# A minibinder on the helices and loops of an acylphosphatase

The surface covered by this binder belonged to an acylphosphatase from Planctomycetota. It comprised a glycine-rich loop, the helix that follows it, the end of another helix and nearby loop residues. The binder, 91 residues long, met it with a β-sheet and the first of its own helices.

Target sequence: MNESSEETGRRLRVIYHGRVQGVGFRFTTASLARRYPVVGYVRNVPNGTVELVVEGEAGAVDEFLQAIERTFRGYIHNWDVVELPPGERFERFEIRY

Starting binder sequence: MVTVYEDENGNIIAINDEGFAIIIAPYKISLAFYDENGNLKIYIIHEFKKPLSDEEFEKLIRDALDDAFGGDYEEELEELRRRYRRWRRRQ

Backbone model:
Amino acid sequence: MNESSEETGRRLRVIYHGRVQGVGFRFTTASLARRYPVVGYVRNVPNGTVELVVEGEAGAVDEFLQAIERTFRGYIHNWDVVELPPGERFERFEIRY
Amino acid sequence: MVTVYEDENGNIIAINDEGFAIIIAPYKISLAFYDENGNLKIYIIHEFKKPLSDEEFEKLIRDALDDAFGGDYEEELEELRRRYRRWRRRQ
Repeated sequence: MNESSEETGRRLRVIYHGRVQGVGFRFTTASLARRYPVVGYVRNVPNGTVELVVEGEAGAVDEFLQAIERTFRGYIHNWDVVELPPGERFERFEIRY
Repeated sequence: MVTVYEDENGNIIAINDEGFAIIIAPYKISLAFYDENGNLKIYIIHEFKKPLSDEEFEKLIRDALDDAFGGDYEEELEELRRRYRRWRRRQ
């Protein structure tokens, strides 16, 4: 990364597929988020997937995502990741409905 | 099926047939389940310094029942509410 210190941030949208609703995913993810300096939200999507939007320092976001994957190994079948452009700032990590 | 009971330490437990559980202790609410390897995982989902109001409790537990068990479980919610009120009176 050759950008200024402002470019160390990471803002991702992750869509989790699998048995990811009705298994405590949202509350567990929010609990895990308290251990990392990340902000954003997690919500159930009506099509049966879970959407995570997370923003923070790149290393922190990576560790947070790894913690989610370890916790829900066996439940997550696949996930899609898109890096998001700058946008509305989050003040905390929360569950959205 | 979700079973509601009180353990020996006074915690209020809601647990389904797969072992997913919501644990309501005096000042914290946790989610517990076994991971793929059979290891018990416990995550605090809410901590508080004073008892929750009826409205706060219902909102949180309704959301937790949906997240953990995939539904609203109205009868179990009412049982949990009654038990939490009893605990609150004893404080």

Nothing here was measured: the structures were predicted, and every judgment about binding was drawn from them. Each mutant was made from the best design so far, called the incumbent, and compared with it. All changes were in the binder.

## Around target Phe27

The first mutant combined leucine 31 to serine with aspartate 63 to alanine, and its predicted affinity was far lower. Leu31 had rested on target Gly24, while Asp63 had lain against target Phe27 and hydrogen-bonded to target Tyr97. Serine offers less nonpolar surface and alanine cannot make that bond. Either loss may have mattered, but the model could not place the mutant reliably.

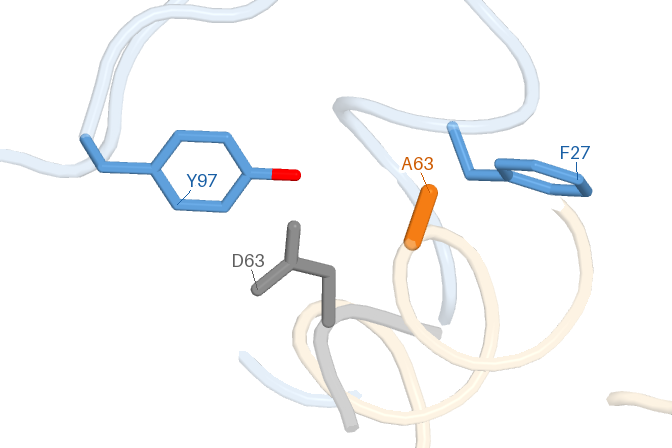
Aspartate 63 to alanine beside target Phe27 and Tyr97, with the old side chain gray, the new one orange and target residues blue. Only one of the repeated predictions is pictured each time, with dashes for its possible hydrogen bonds; the text follows the consensus of the predictions, so the two can differ.

Isoleucine 45 to valine, made alone, was predicted to be severely damaging. Ile45, in the fifth strand, had packed against target Phe27, and without it no dependable binding arrangement emerged. Valine is only one carbon smaller, so the old contact hardly explained an effect this large.

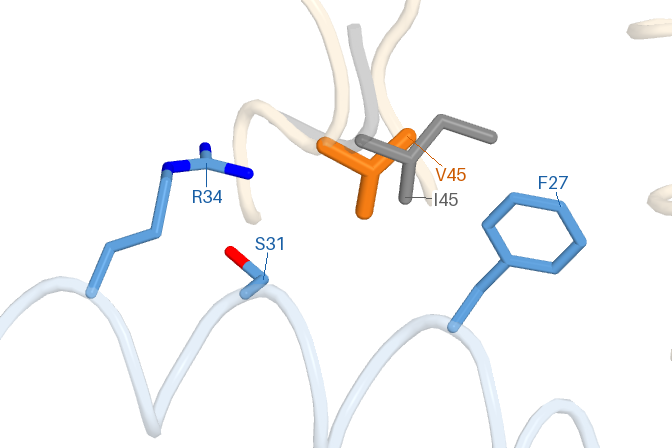
Isoleucine 45 to valine, overlaid on the incumbent's pose, with target Phe27, Ser31 and Arg34.

Alanine 64 to leucine came out behind in the prediction. In the first helix, alanine had only grazed target Phe27, whereas leucine packed against it. Binder Ile45 and Asp67 gained backbone hydrogen bonds to target Arg34 and Gly22, respectively, while binder Tyr43 lost contact with target Ser31. These mostly added contacts did not account for the decline, and the starting design remained the incumbent.

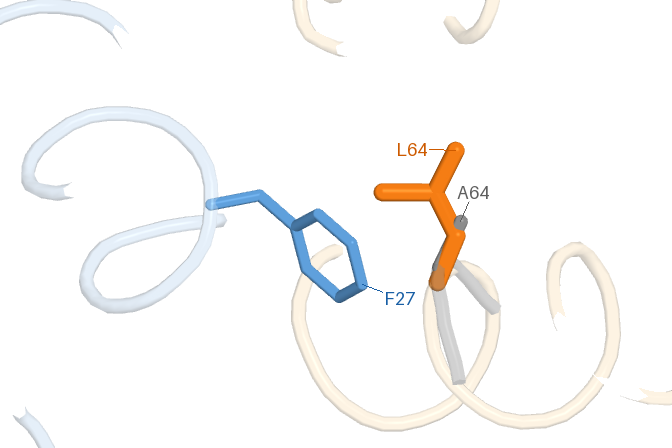
Alanine 64 to leucine next to target Phe27.

## The face of the sheet

Phenylalanine 20 to histidine, together with isoleucine 45 to valine, was predicted to be advantageous. Phe20, in the third strand, had packed against target Val23 and Tyr75. Histidine gave up Val23 but stayed against Tyr75 and hydrogen-bonded to it, as its ring nitrogens allow. Val45 kept the contact with target Phe27. Since valine alone had fared badly, the gain pointed to histidine, at least in this pairing. Both changes entered the incumbent.

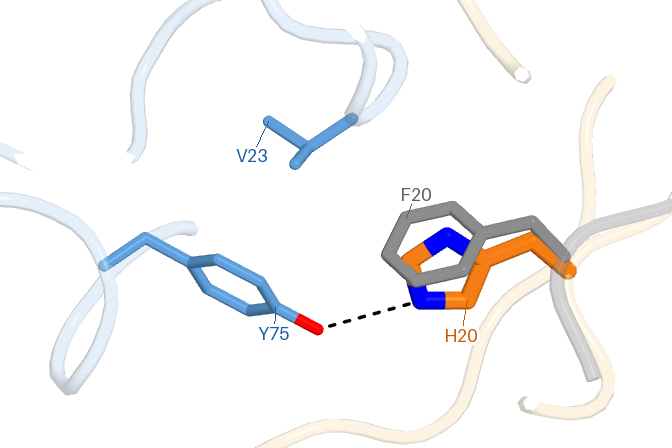
Phenylalanine 20 to histidine near target Val23 and Tyr75.

With tyrosine 43 to glutamine and glycine 70 to tyrosine, the binder was much less likely to bind, by the model, and had no trustworthy placement. Tyr43 had spanned target Thr28, Leu32 and Thr71, hydrogen-bonding to the last. Glutamine can form hydrogen bonds but lacks the broad ring. Gly70 had just brushed target Gly22, so a bulky replacement might also have crowded or stiffened its loop.

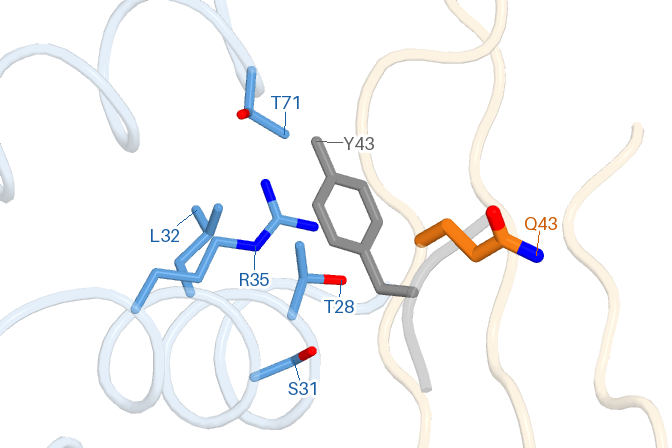
Tyrosine 43 to glutamine, overlaid on the incumbent's pose, with target Thr28, Leu32 and Thr71.

## The first helix and neighboring strands

Aspartate 66 to glutamate with aspartate 67 to arginine came out far behind in the prediction, leaving the complex unresolved. Both aspartates had formed salt bridges with target Arg26. Asp67 had also nestled against target Gly24, Arg26 and Phe27, hydrogen-bonding to the backbone of the last two, while its own backbone bonded to target Val23 and Gly24. Backbone NH groups at the start of a helix suit an anion, so arginine was the likelier culprit, though it was not tested alone.

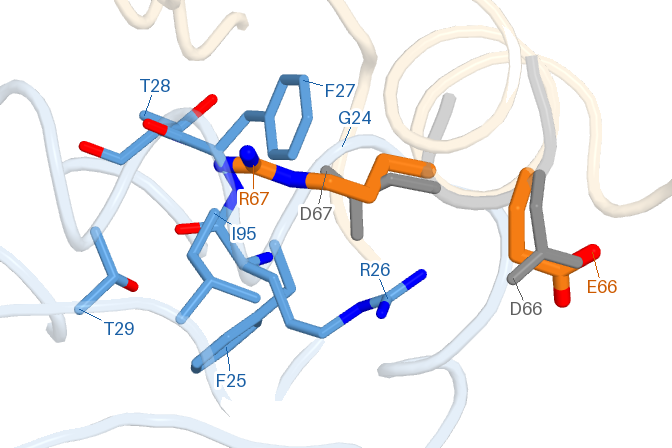
Aspartate 67 to arginine and aspartate 66 to glutamate, overlaid on the incumbent's pose, with target Gly24, Arg26 and Phe27.

Predicted affinity was also far lower for leucine 60 to valine with aspartate 67 to glutamine, and the binding mode became uncertain. Leu60 had packed on target Phe27, which the shorter valine might not reach. Glutamine at 67 removed the charge that had paired with target Arg26, suggesting that polarity alone might not suffice there.

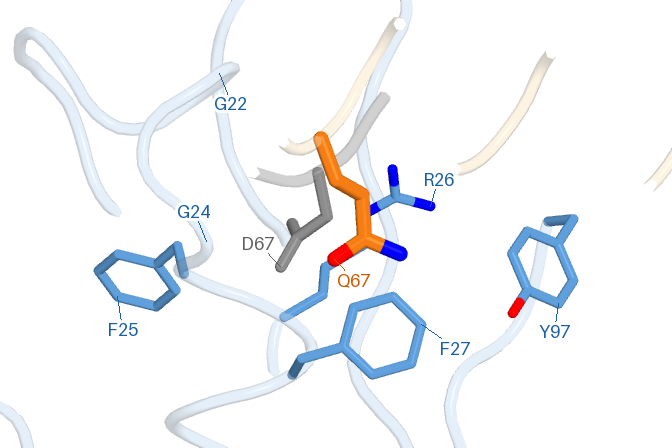
Aspartate 67 to glutamine among target Gly24, Arg26 and Phe27.

The next mutant carried histidine 20 to phenylalanine, tyrosine 43 to leucine and alanine 68 to methionine, a combination predicted to be highly damaging. It gave no reliable complex. The changes removed the groups that had hydrogen-bonded to target Tyr75 and Thr71, and put a long side chain where Ala68 had skimmed target Gly22, Val23 and Gly24. They also restored the Phe20 and Val45 pairing that had fared poorly before.

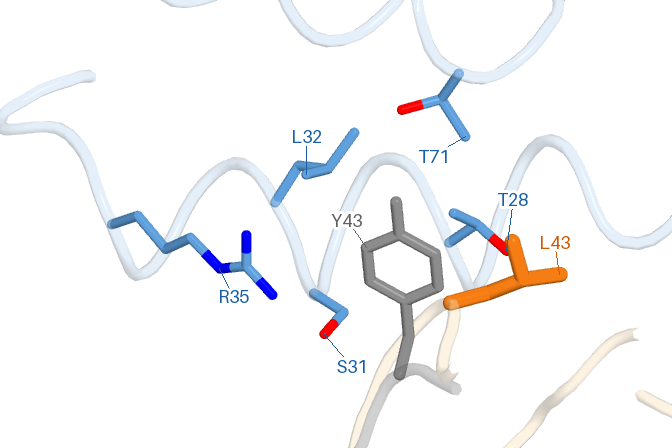
Tyrosine 43 to leucine, overlaid on the incumbent's pose, with target Thr28, Leu32 and Thr71.

Phenylalanine 69 to arginine made binding much less likely, by the model, which found no convincing placement. Phe69, at the end of the first helix, had made only glancing contact with target Gly22, too little to explain the result. The ring may have supported the binder's own fold, or the new charge may have been unwelcome near target Arg19.

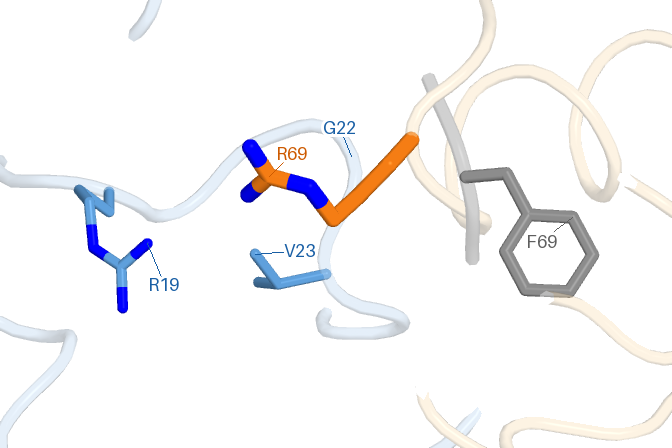
Phenylalanine 69 to arginine near target Arg19, Gly22 and Val23.

Glutamate 36 to arginine with tyrosine 43 to arginine fell far behind in the prediction and could not be positioned with confidence. Glu36 had lain against target Arg73, and Tyr43 across target Thr28, Leu32 and Thr71. Charge repulsion at the first site and a charge on a largely nonpolar patch at the second were both plausible causes.

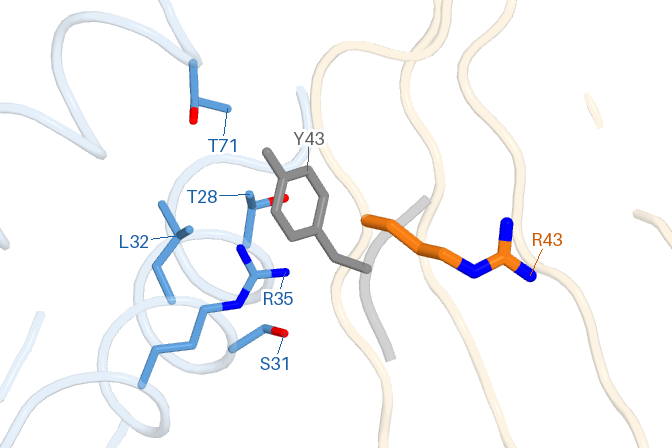
Tyrosine 43 to arginine, overlaid on the incumbent's pose, with target Thr28, Leu32, Arg35 and Thr71.

## The loops and helices

Glutamate 36 to glutamine, histidine 46 to lysine and alanine 64 to leucine together raised the predicted affinity. Glutamine only brushed target Arg73 and Gly74, where glutamate had packed on Arg73. Position 46 had no lasting target contact before or after, and Leu64 packed on target Phe27, as Ala64 had in this background. Binder Phe33 lost contact with target Thr28. The contacts offered no clear explanation, particularly as Leu64 alone had come out behind in the starting design. All three changes were carried forward.

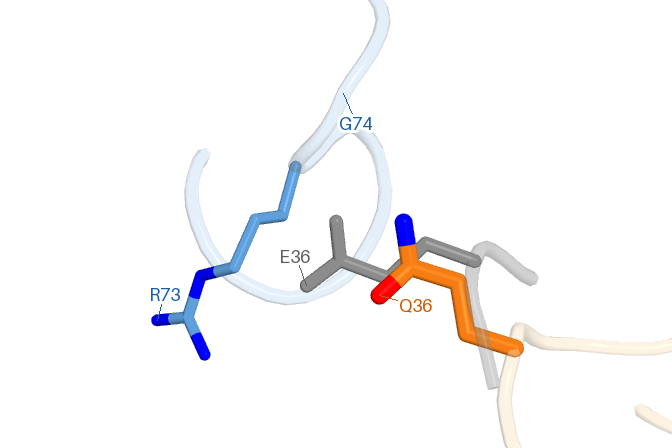
Glutamate 36 to glutamine beside target Arg73 and Gly74.

Aspartate 67 to glycine, alanine 68 to serine and glycine 70 to serine were jointly predicted to be very damaging, and no well-defined complex remained. Glycine removed the carboxylate that had engaged target Arg26 and the adjacent backbone, and may have loosened the helix. The serines replaced residues that had lightly touched the target's glycine-rich loop, and their share was unknown.

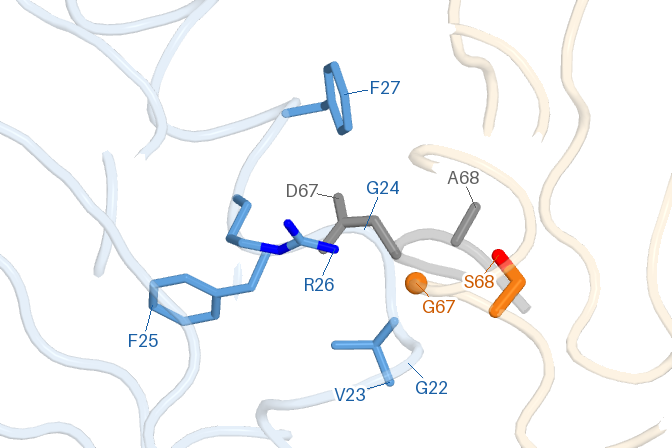
Aspartate 67 to glycine and alanine 68 to serine, overlaid on the incumbent's pose, along target Gly22 to Phe27.

Aspartate 66 to serine with arginine 86 to glutamate gave a much lower predicted affinity and an uncertain pose. Serine could not keep the salt bridge to target Arg26. Arg86, in the second helix, had no persistent target contact, so the lost bridge was the more direct explanation, although reversing a charge could have disturbed the binder itself.

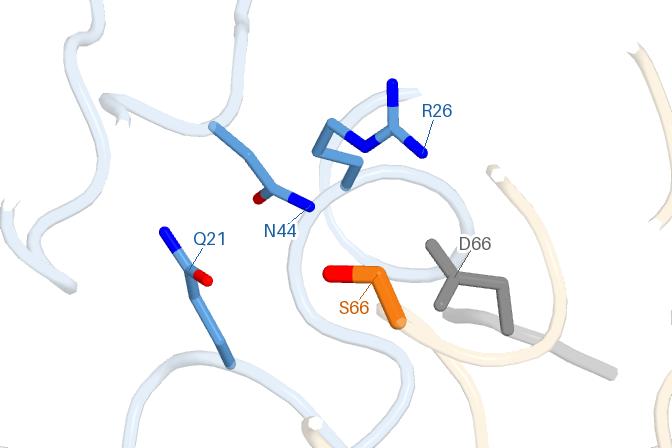
Aspartate 66 to serine near target Gln21, Arg26 and Asn44.

Aspartate 72 to glutamate with tryptophan 87 to methionine came out ahead in the prediction and became the incumbent. Neither the loop position 72 nor the helix position 87 touched the target consistently, before or after. Any benefit was presumably indirect, and the contacts did not reveal its source.

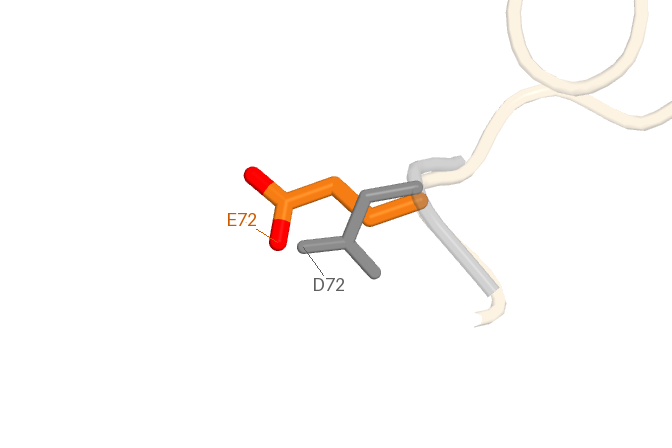
Aspartate 72 to glutamate, with no target residue close enough to be drawn.

## The strands and the glycine-rich loop

Valine 45 to glutamate with alanine 68 to leucine was far less likely to bind, by the model, and lacked a credible pose. Glutamate put a charge where valine had packed on the nonpolar ring of target Phe27. Leucine added bulk where alanine had grazed target Gly22 through Gly24, perhaps obstructing the close approach of neighboring binder Asp67.

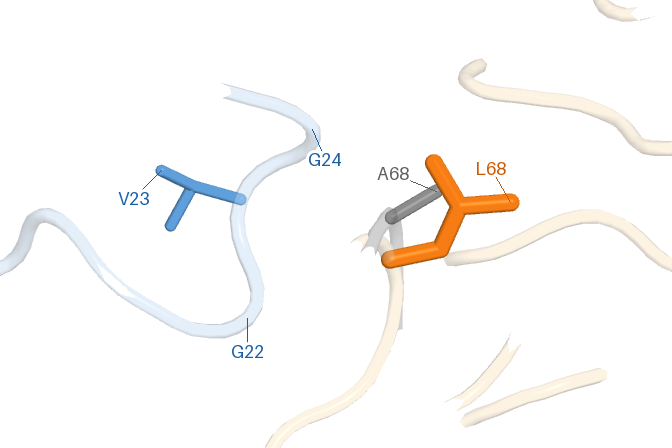
Alanine 68 to leucine beside target Gly22, Val23 and Gly24.

Glutamate 18 to glutamine, leucine 31 to glutamate and alanine 68 to glutamine were predicted to do severe damage together. The first removed the charge behind a salt bridge to target Arg19. The second charged a position that by then packed on target Phe27, and the third again enlarged position 68. With no reliable complex to inspect, these effects could not be separated.

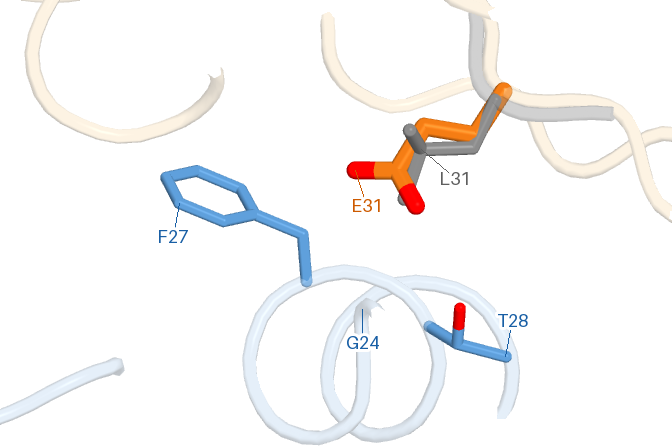
Leucine 31 to glutamate, overlaid on the incumbent's pose, with target Gly24, Phe27 and Thr28.

Glutamine 36 to glutamate with tyrosine 43 to leucine lowered the predicted affinity. Both residues at 36 lay against target Arg73 in this comparison. Leucine, however, only skimmed target Thr28 and Thr71, where tyrosine had packed on both and on Leu32. Binder Phe33 lost target Phe72, and binder Ile44 lost its backbone hydrogen bond to target Arg34. In exchange, binder Leu31 met target Gly24 and binder Tyr34 made a backbone hydrogen bond to target Tyr75. The pattern suggested that leucine was too small to hold the sheet in its former position.

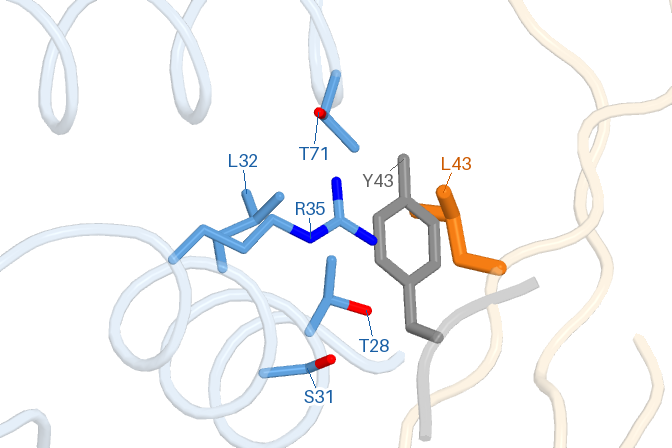
Tyrosine 43 to leucine facing target Thr28, Leu32 and Thr71.

Histidine 20 to arginine, on its own, was predicted to be advantageous and joined the incumbent. Histidine had packed on and hydrogen-bonded to target Tyr75. Arginine kept a hydrogen bond there, and also packed on target Val23 and bonded to its backbone. Its reach and its hydrogen-bond donors apparently outweighed the like charge of nearby target Arg19.

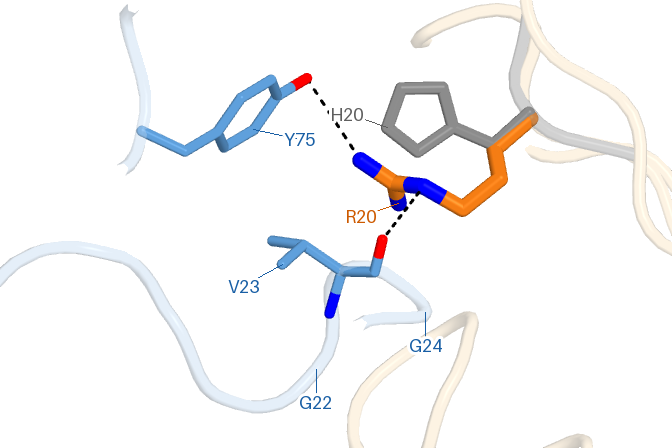
Histidine 20 to arginine with target Gly22, Val23, Gly24 and Tyr75.

Arginine 20 to glutamine, valine 45 to isoleucine and glycine 71 to aspartate came out far behind in the prediction. Glutamine kept the interactions with target Val23 and removed the like charge near Arg19, but lost the hydrogen bond to target Tyr75. Ile45 still packed on target Phe27 and added a backbone hydrogen bond to target Arg34, while binder Asp67 gained one to the backbone of target Phe25. Position 71 stayed out of regular contact. The lost Tyr75 bond or strain from replacing a loop glycine could have contributed, but neither was isolated.

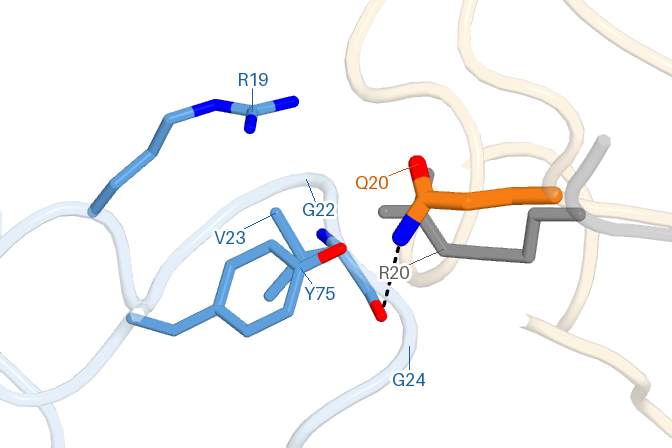
Arginine 20 to glutamine with target Arg19, Val23 and Tyr75.

## The whole interface

The best design overall was the incumbent that gained Arg20. It also carried Gln36, Val45, Lys46, Leu64, Glu72 and Met87. Its interface was modelled with confidence, and it came out far ahead of the starting design in the prediction.

Final binder sequence: MVTVYEDENGNIIAINDEGRAIIIAPYKISLAFYDQNGNLKIYIVKEFKKPLSDEEFEKLIRDLLDDAFGGEYEEELEELRRRYRRMRRRQ

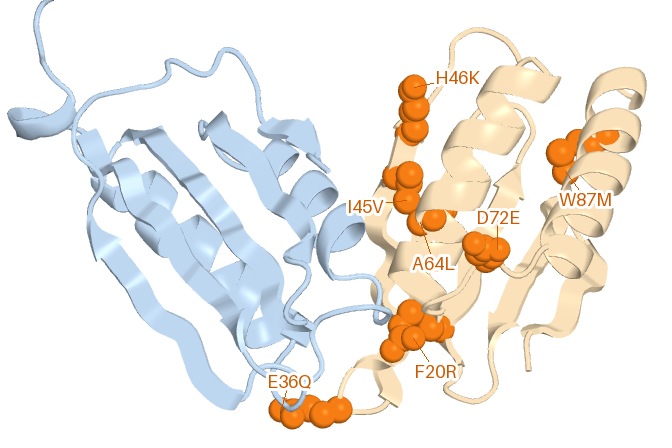
The final complex, with the target pale blue, the binder pale orange and side chains that differ from the start as orange spheres.

The predictions favored an acidic helix face toward target Arg26. Binder Asp67 engaged both that side chain and the adjacent backbone, supported by salt bridges from Asp63 and Asp66, while binder Glu18 paired with target Arg19. Every mutant that replaced one of these acids fell far behind in the prediction, though always alongside other changes.

They also favored aliphatic side chains at binder positions 45, 60 and 64 around target Phe27, with the preferred size at 45 and 64 depending on the background. Binder Leu31 covered target Gly24. Aromatic rings suited the helical surface, with binder Tyr43 across target Thr28, Ser31, Leu32 and Thr71, and binder Phe33 on target Thr71 and Phe72. The backbone of binder Ile44 bonded to target Ser31 and Arg34. At position 20, the preference was for a side chain that hydrogen-bonded to target Tyr75, best of all an arginine that also reached Val23.

The predictions argued against arginine in place of binder Phe69. Less certainly, because these changes came in combinations, they argued against removing the ring at 43, charging positions 31 or 45, and enlarging Ala68 or Gly70 beside the target's glycine-rich loop.